Q: What surface of the target does this binder cover?

A: The target is PurS, a subunit of bacterial phosphoribosylformylglycinamidine synthase. The 88-residue minibinder covers a hydrophobic patch made largely of loops, plus an adjoining helix bearing basic and aromatic side chains.

Q: Here is the target: MYQAKIYVTLRKSVLDPQGSVVRKSLYALGWKNVPEVRIGRYMVVDLEVADRSEAENQVKDMCDKLLVNPVIEDYTFELVEV

And the starting binder: GLRDAADALEDFINPKVIDLLENGYNEGAMETYMEAHEAYEKVAFNDDMSDEEIKVILREILKILEKEDGEKEDFKELEKAVEEVINQ

In silico complex, binder last:
Amino acid sequence: MYQAKIYVTLRKSVLDPQGSVVRKSLYALGWKNVPEVRIGRYMVVDLEVADRSEAENQVKDMCDKLLVNPVIEDYTFELVEV
Amino acid sequence: GLRDAADALEDFINPKVIDLLENGYNEGAMETYMEAHEAYEKVAFNDDMSDEEIKVILREILKILEKEDGEKEDFKELEKAVEEVINQ
């Protein structure tokens, strides 16, 4: 039994409008030392798989086919046995 | 004022970028909006910039955006409004 913790962010070649708004708000509140804010998605996927290698392959396949848009996003994940 | 005009240009950029992210990515268009946004940041994150420096950058942003949106009525309206502020 595994749990995948998946972190998805926009590629650096892509403008992040939500991050830009947050940065401007931080600047207005006095944090003038923040050159960039990036906003992403965090997903937790429970997997009924006994083999770690198979769990890793399934997570990569899920990300490549559905969870992540490879044109505009990057991802990383952590796999934890539960 | 001039900083309000800069903010209006950023407000024009943001929906265009969101549309690219949601409805069909175009690398050339994204590069254009990134360039315009980077110019906007020179104004937004520099409290000490003079009015003349801001005017130069506003004109720069308009020129950049014209490459992608120059034929569109929403840009033409924005351009007119920004130019009126610059020329005050």
């Amino acid at each position: 039994m595994y749990q995948a913790k998946i972190y998805v962010t926009l590629r650096k070649s892509v403008l992040d409008p939500q991050g830009s708004v947050v940065r401007k708000s931080l600047y207005a509140l006095g944090w003038k030392n923040v050159p960039e804010v990036r906003i992403g998605r965090y997903m937790v996927v429970d997997l009924e798989v006994a083999d770690r290698s198979e769990a890793e392959n399934q997570v990569k396949d899920m990300c490549d086919k559905l969870l992540v848009n490879p044109v505009i996003e990057d991802y990383t994940f952590e796999l934890v046995e539960v | 004022g001039l900083r309000d005009a800069a903010d209006a240009l950023e407000d024009f950029i943001n929906p265009k970028v969101i549309d690219l992210l949601e409805n069909g990515y175009n690398e050339g268009a994204m590069e254009t909006y990134m360039e315009a946004h980077e110019a906007y940041e020179k104004v937004a994150f520099n409290d000490d910039m003079s009015d003349e420096e801001i005017k130069v950058i506003l004109r720069e942003i308009l020129k950049i955006l014209e490459k992608e949106d120059g034929e569109k009525e929403d840009f033409k309206e924005l351009e007119k409004a920004v130019e009126e502020v610059i020329n005050q």

How do they meet?

A: The binder's first two helices and nearby loops cover target Leu10, Val14, Leu15, Pro17, Val71 and Ile72, and reach target Arg23, Lys24, Tyr27 and Lys32. All structures and binding outcomes here are predictions from modelled interfaces, not measurements.

Q: Each trial mutates the running best binder. What does p.His37Ile with p.Asn46Tyr do?

A: His37, in helix 2, rests on target Leu15 and hydrogen-bonds to Ser20; loop residue Asn46 grazes target Tyr27. The predicted effect is strongly negative. No reliable pose emerges to show which mutation is responsible.

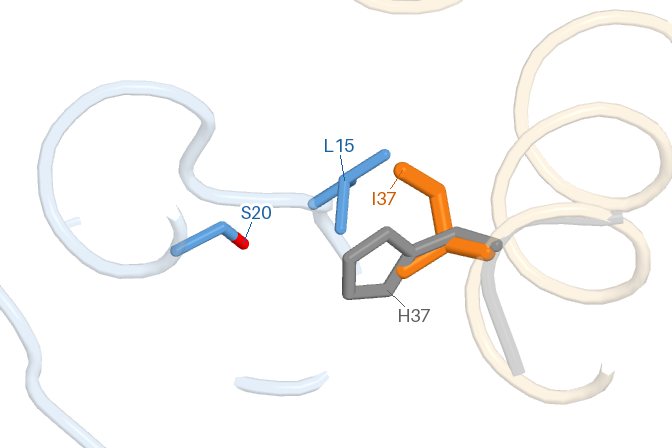
The site of p.His37Ile, overlaid on the earlier pose, with the old side chain gray, the new orange, and target Leu15 and Ser20 blue. The close-ups each come from a single predicted structure, whose polar contacts are dashed; only those that persist from model to model count as bonds in the text.

Q: And p.Asp7Trp with p.His37Asn?

A: Asp7, in helix 1, forms a salt bridge with target Lys24, while His37 meets target Leu15 and Ser20. The modelled interface deteriorates sharply, leaving the binder's placement uncertain. Losing the charge pair or the ring's packing could be the cause.

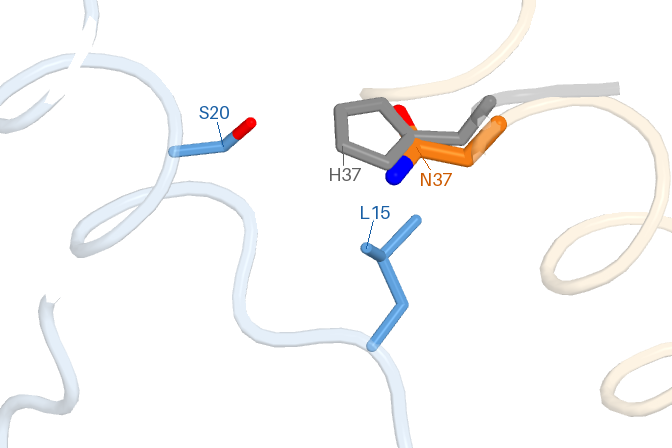
Mutation p.His37Asn beside target Leu15 and Ser20.

Q: What about p.Phe45Ile with p.Asp47Ile?

A: Phe45, in helix 2, lies against target Arg23, Lys24 and Tyr27. Loop residue Asp47 touches target Tyr27 and pairs with Lys32. The predicted effect is very negative, with no dependable pose. Isoleucine supplies neither a flat ring nor a charge, which may matter here.

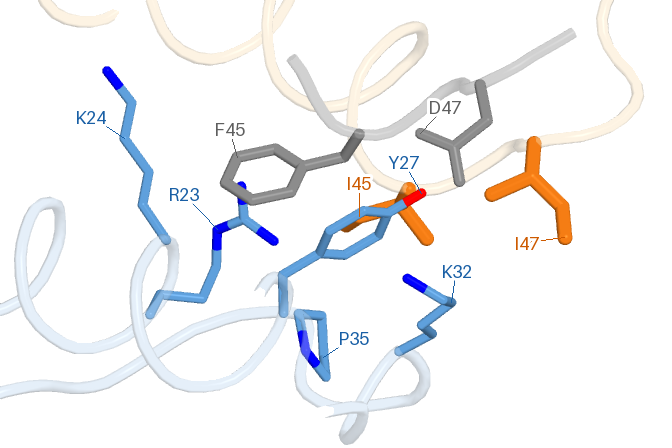
Mutations p.Phe45Ile and p.Asp47Ile with target Arg23, Lys24, Tyr27 and Lys32.

Q: How does p.Lys16Arg with p.Leu21Ile fare?

A: Both lie in helix 1. Lys16 has no lasting contact, and Leu21 touches target Leu10 and Ile72. The modelled interface improves, making this the running best. Ile21 meets target Val14 and Ile72, while Arg16 stays unengaged. Isoleucine's branching may fit the patch better, though neither mutation is tested alone.

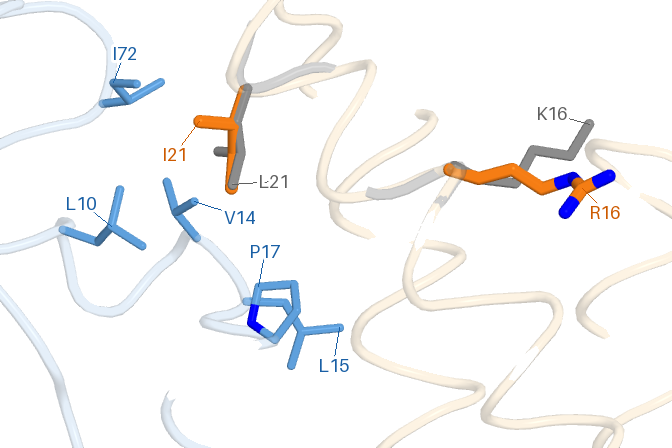
Mutations p.Leu21Ile and p.Lys16Arg with target Leu10, Val14 and Ile72.

Q: What of p.Phe45Ile with p.Asp47Tyr?

A: Phe45 covers target Arg23, Lys24 and Tyr27; Asp47 now hydrogen-bonds to target Tyr27 besides pairing with Lys32. The modelled interface deteriorates badly, and no clear pose remains. A ring at binder position 47 apparently cannot make up for what is removed.

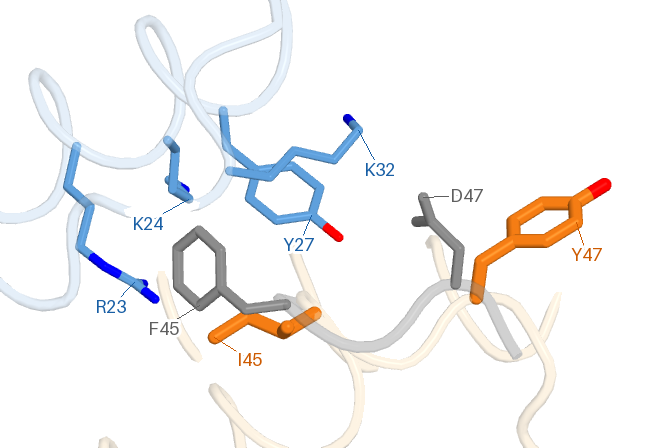
Mutations p.Phe45Ile and p.Asp47Tyr near target Arg23, Lys24, Tyr27 and Lys32.

Q: And p.Val17Leu, p.Tyr25Phe and p.Phe45Glu together?

A: Val17, in helix 1, touches target Leu15 and Pro17; loop residue Tyr25 covers target Val14, Val71 and Ile72; Phe45 lies along the target helix. The predicted effect is heavily negative, without a trustworthy pose. Glutamate may replace aromatic packing poorly even beside basic residues, but the other mutations could contribute.

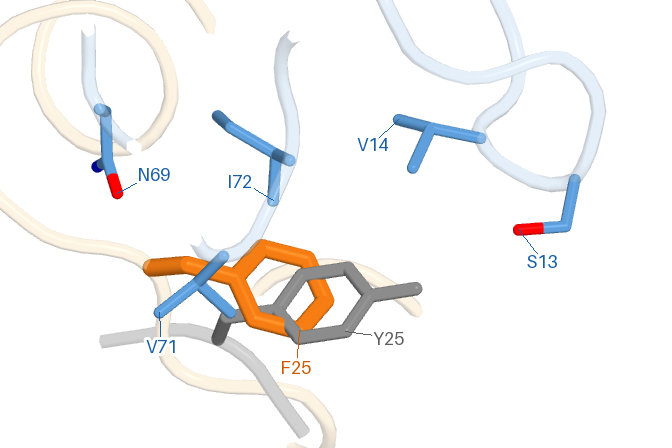
Mutation p.Tyr25Phe with target Val14, Val71 and Ile72.

Q: What happens with p.Asp7Glu, p.Asn14Leu and p.His37Arg?

A: Asp7 pairs with target Lys24, Asn14 in helix 1 touches target Pro17, and His37 meets target Leu15 and Ser20. The modelled interface deteriorates greatly, and the pose is unresolved. Arginine may be too long or too positive for this spot.

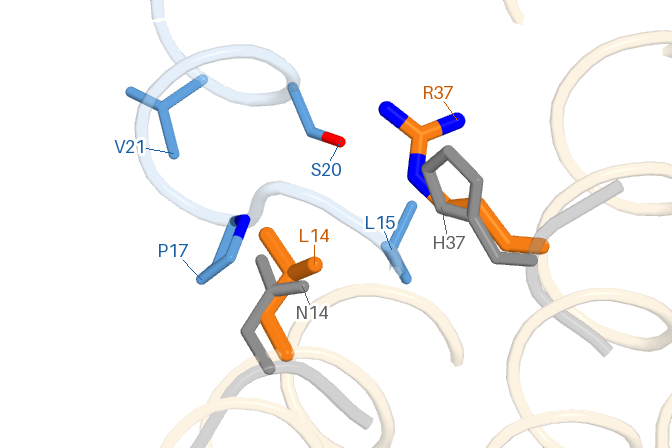
Mutations p.Asn14Leu and p.His37Arg with target Leu15, Pro17 and Ser20.

Q: How about p.Asn14Tyr, p.Val17Ile and p.Met34Lys?

A: Asn14 touches target Pro17, Val17 meets target Leu15 and Pro17, and Met34 in helix 2 spans target Ser13, Val14 and Leu15. A large negative effect is predicted, with no settled pose. Crowding around the proline, or a charge beside the hydrophobic loop, might explain it.

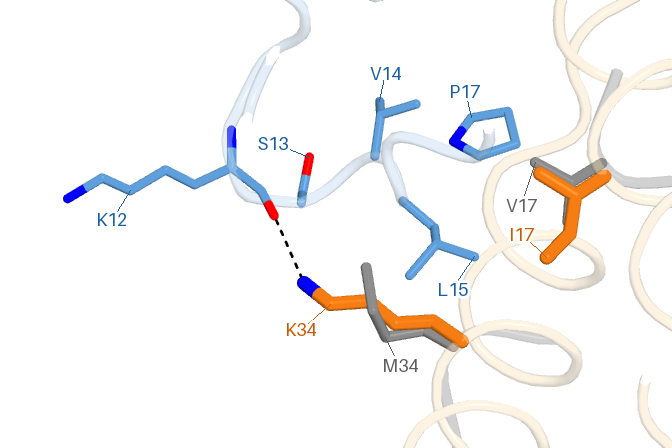
Mutations p.Met34Lys and p.Val17Ile with target Ser13, Val14, Leu15 and Pro17.

Q: And p.Phe45Tyr with p.Val85Ala?

A: Phe45 rests on target Arg23, Lys24 and Tyr27; Val85, in helix 4, has no stable contact. The predicted effect is positive, and both mutations join the running best. Tyr45 keeps the packing and adds a hydrogen bond to the backbone of target Lys24. That plausibly helps, although the noncontacting Ala85 may contribute.

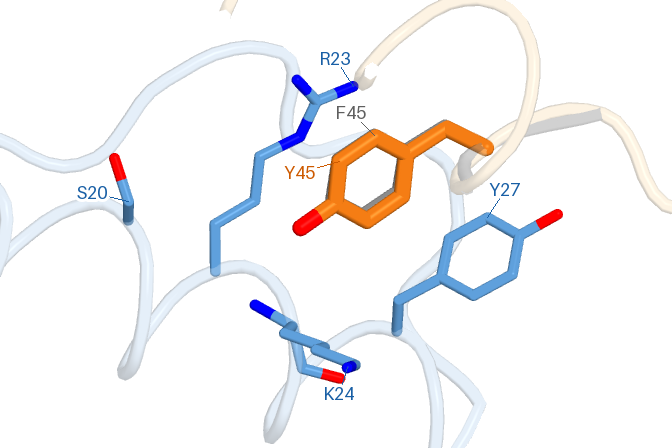
Mutation p.Phe45Tyr beside target Arg23, Lys24 and Tyr27.

Q: What does p.Pro15Asn with p.Tyr33Ala do?

A: Pro15, in helix 1, has no regular contact, and Tyr33, in helix 2, only brushes target Leu15. The modelled interface deteriorates steeply. Contacts change elsewhere: binder Glu10 gains a salt bridge to target Lys24, but Met34 loses target Val14 and His37 its bond to target Ser20. The mutated residues may normally help position the helices.

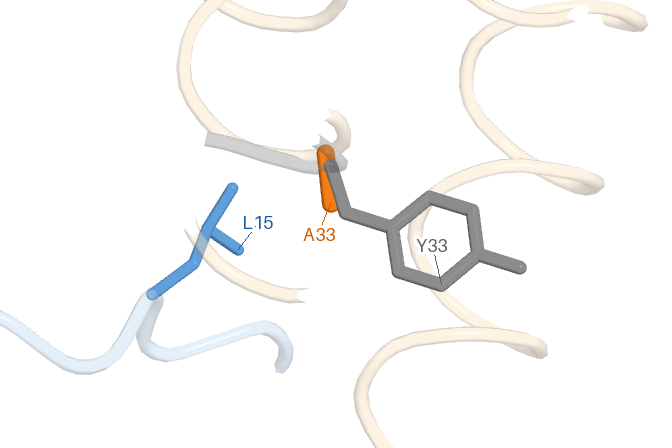
Mutation p.Tyr33Ala near target Leu15.

Q: What about p.Ile13Thr, p.Tyr40Gln and p.Asn46Leu?

A: Ile13, in helix 1, and Asn46 skim target Leu15 and Tyr27 respectively; Tyr40, in helix 2, hydrogen-bonds to target Lys24. The predicted effect is strongly negative. None of the replacements holds a contact. The previous trial's indirect changes recur, and binder Tyr45 loses its hydrogen bond, suggesting that helix 2 sits less well.

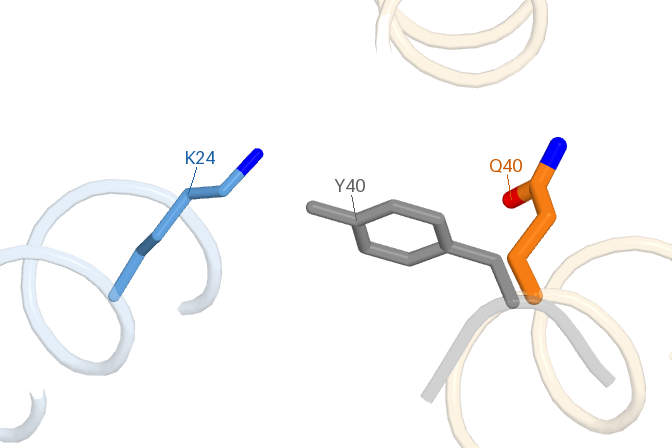
Mutation p.Tyr40Gln with target Lys24.

Q: And p.Ile18Leu with p.Tyr25Thr?

A: Ile18, in helix 1, touches target Pro17; Tyr25 covers target Val14, Val71 and Ile72. Here the modelled interface deteriorates severely. Leu18 keeps its contact, but Thr25 misses target Val14, and binder Met30 and Met34 lose target Leu15. Threonine is probably too small to span the patch.

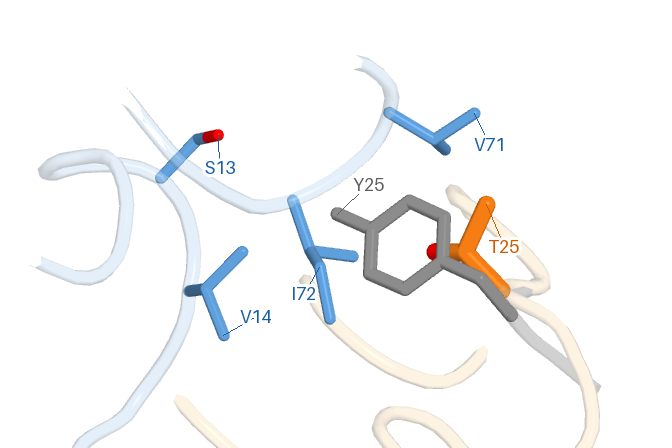
Mutation p.Tyr25Thr with target Val14, Val71 and Ile72.

Q: How do p.Asn14Leu, p.Ile21Leu and p.Tyr33Leu fare?

A: Asn14 meets target Pro17, Ile21 meets target Val14, and Tyr33 grazes target Leu15. The predicted effect is very negative. Leu14 adds target Ser20, and Leu21 reaches target Leu10, Pro17 and Ile72. However, binder Met30 and Met34 lose target Val14, and Met30 also loses target Leu15, perhaps because Tyr33's ring normally supports them.

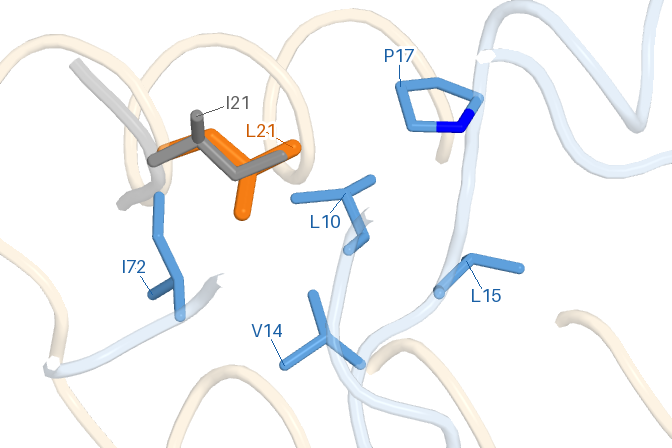
Mutation p.Ile21Leu among target Leu10, Val14, Pro17 and Ile72.

Q: What of p.Asn14Leu, p.Met34Asn and p.Glu79Lys?

A: Asn14 touches target Pro17; Met34 spans target Ser13 to Leu15; Glu79, in helix 4, has no lasting contact. The modelled interface improves, and all three carry forward. Leu14 lies against target Pro17 and Ser20, Asn34 hydrogen-bonds to the backbone of target Ser13, and Lys79 stays unengaged. Binder Glu10 and Ile21 gain target Lys24 and Pro17 respectively, while His37 loses its bond to target Ser20. The new packing and polar contacts may outweigh the losses, but no mutation is isolated.

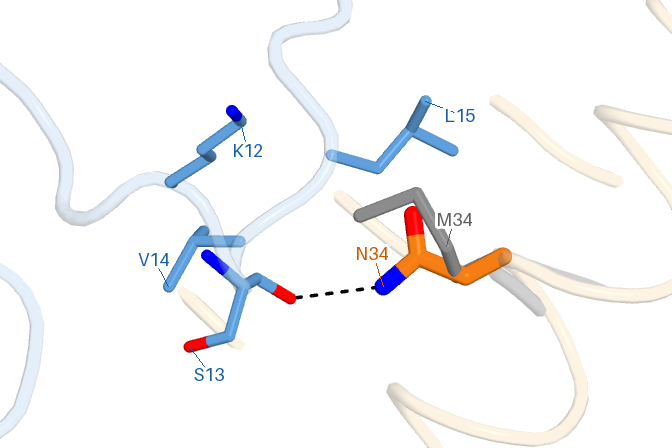
Mutation p.Met34Asn beside target Ser13, Val14 and Leu15.

Q: And p.Val17Leu, p.Tyr25Phe and p.Asp47Arg?

A: Val17 and Tyr25 cover the hydrophobic patch, and Asp47 engages target Tyr27 and Lys32. The predicted effect is sharply negative, with no credible pose. Arginine may repel target Lys32, though the other two mutations also appear together in an earlier poor trial.

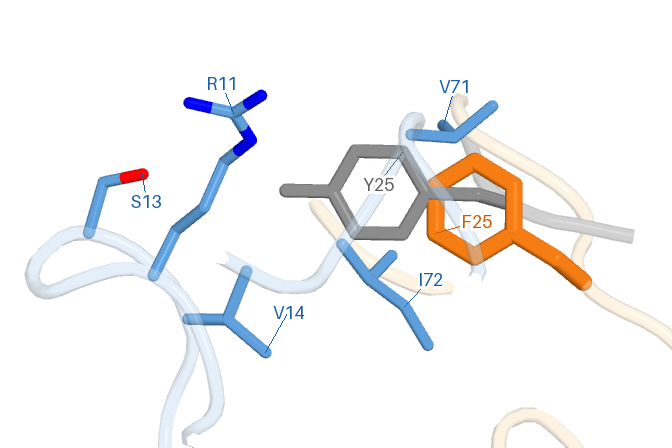
Mutation p.Tyr25Phe near target Val14, Val71 and Ile72.

Q: What happens with p.Leu14Ile, p.Tyr40Met and p.Tyr45Arg?

A: Leu14 touches target Pro17 and Ser20, both tyrosines hydrogen-bond to target Lys24, and Tyr45 also covers target Arg23 and Tyr27. The modelled interface deteriorates greatly, leaving placement uncertain. Lost hydrogen bonds and added positive charge beside a basic helix are plausible causes.

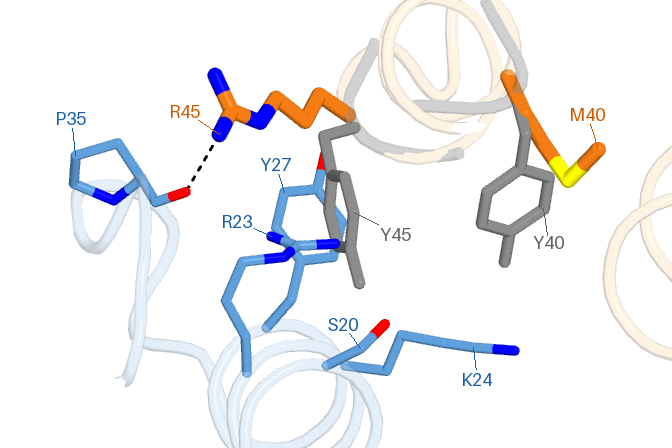
Mutations p.Tyr45Arg and p.Tyr40Met with target Arg23, Lys24 and Tyr27.

Q: Which design is best overall?

A: The one carrying p.Asn14Leu, p.Lys16Arg, p.Leu21Ile, p.Met34Asn, p.Phe45Tyr, p.Glu79Lys and p.Val85Ala. Its interface is confidently modelled and predicted to be far better than the starting one.

Its sequence is: GLRDAADALEDFILPRVIDLIENGYNEGAMETYNEAHEAYEKVAYNDDMSDEEIKVILREILKILEKEDGEKEDFKELKKAVEEAINQ

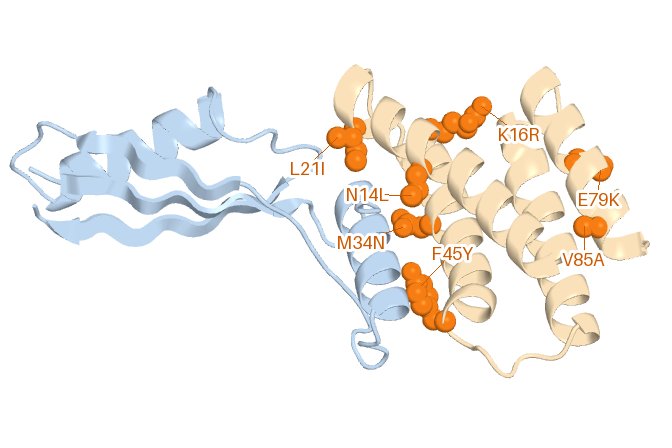
The whole final complex, with the target pale blue, the binder pale orange and side chains differing from the start as orange spheres.

Q: So what does this target want from a binder?

A: Over the hydrophobic patch, the predictions favor nonpolar side chains at binder positions 14, 17, 18, 21 and 30, tyrosine at 25 and histidine at 37, with asparagine at 34 able to bond to the target backbone. Along the basic helix and its neighbouring loop, they favor acids at binder positions 7, 10, 41 and 47, and tyrosines at 40 and 45.

They disfavor designs that lose the rings at 25, 33, 37, 40 or 45, remove the acid at 47, or put positive charge at 34, 37 or 45. Because every trial combines mutations, each single-position preference remains an inference.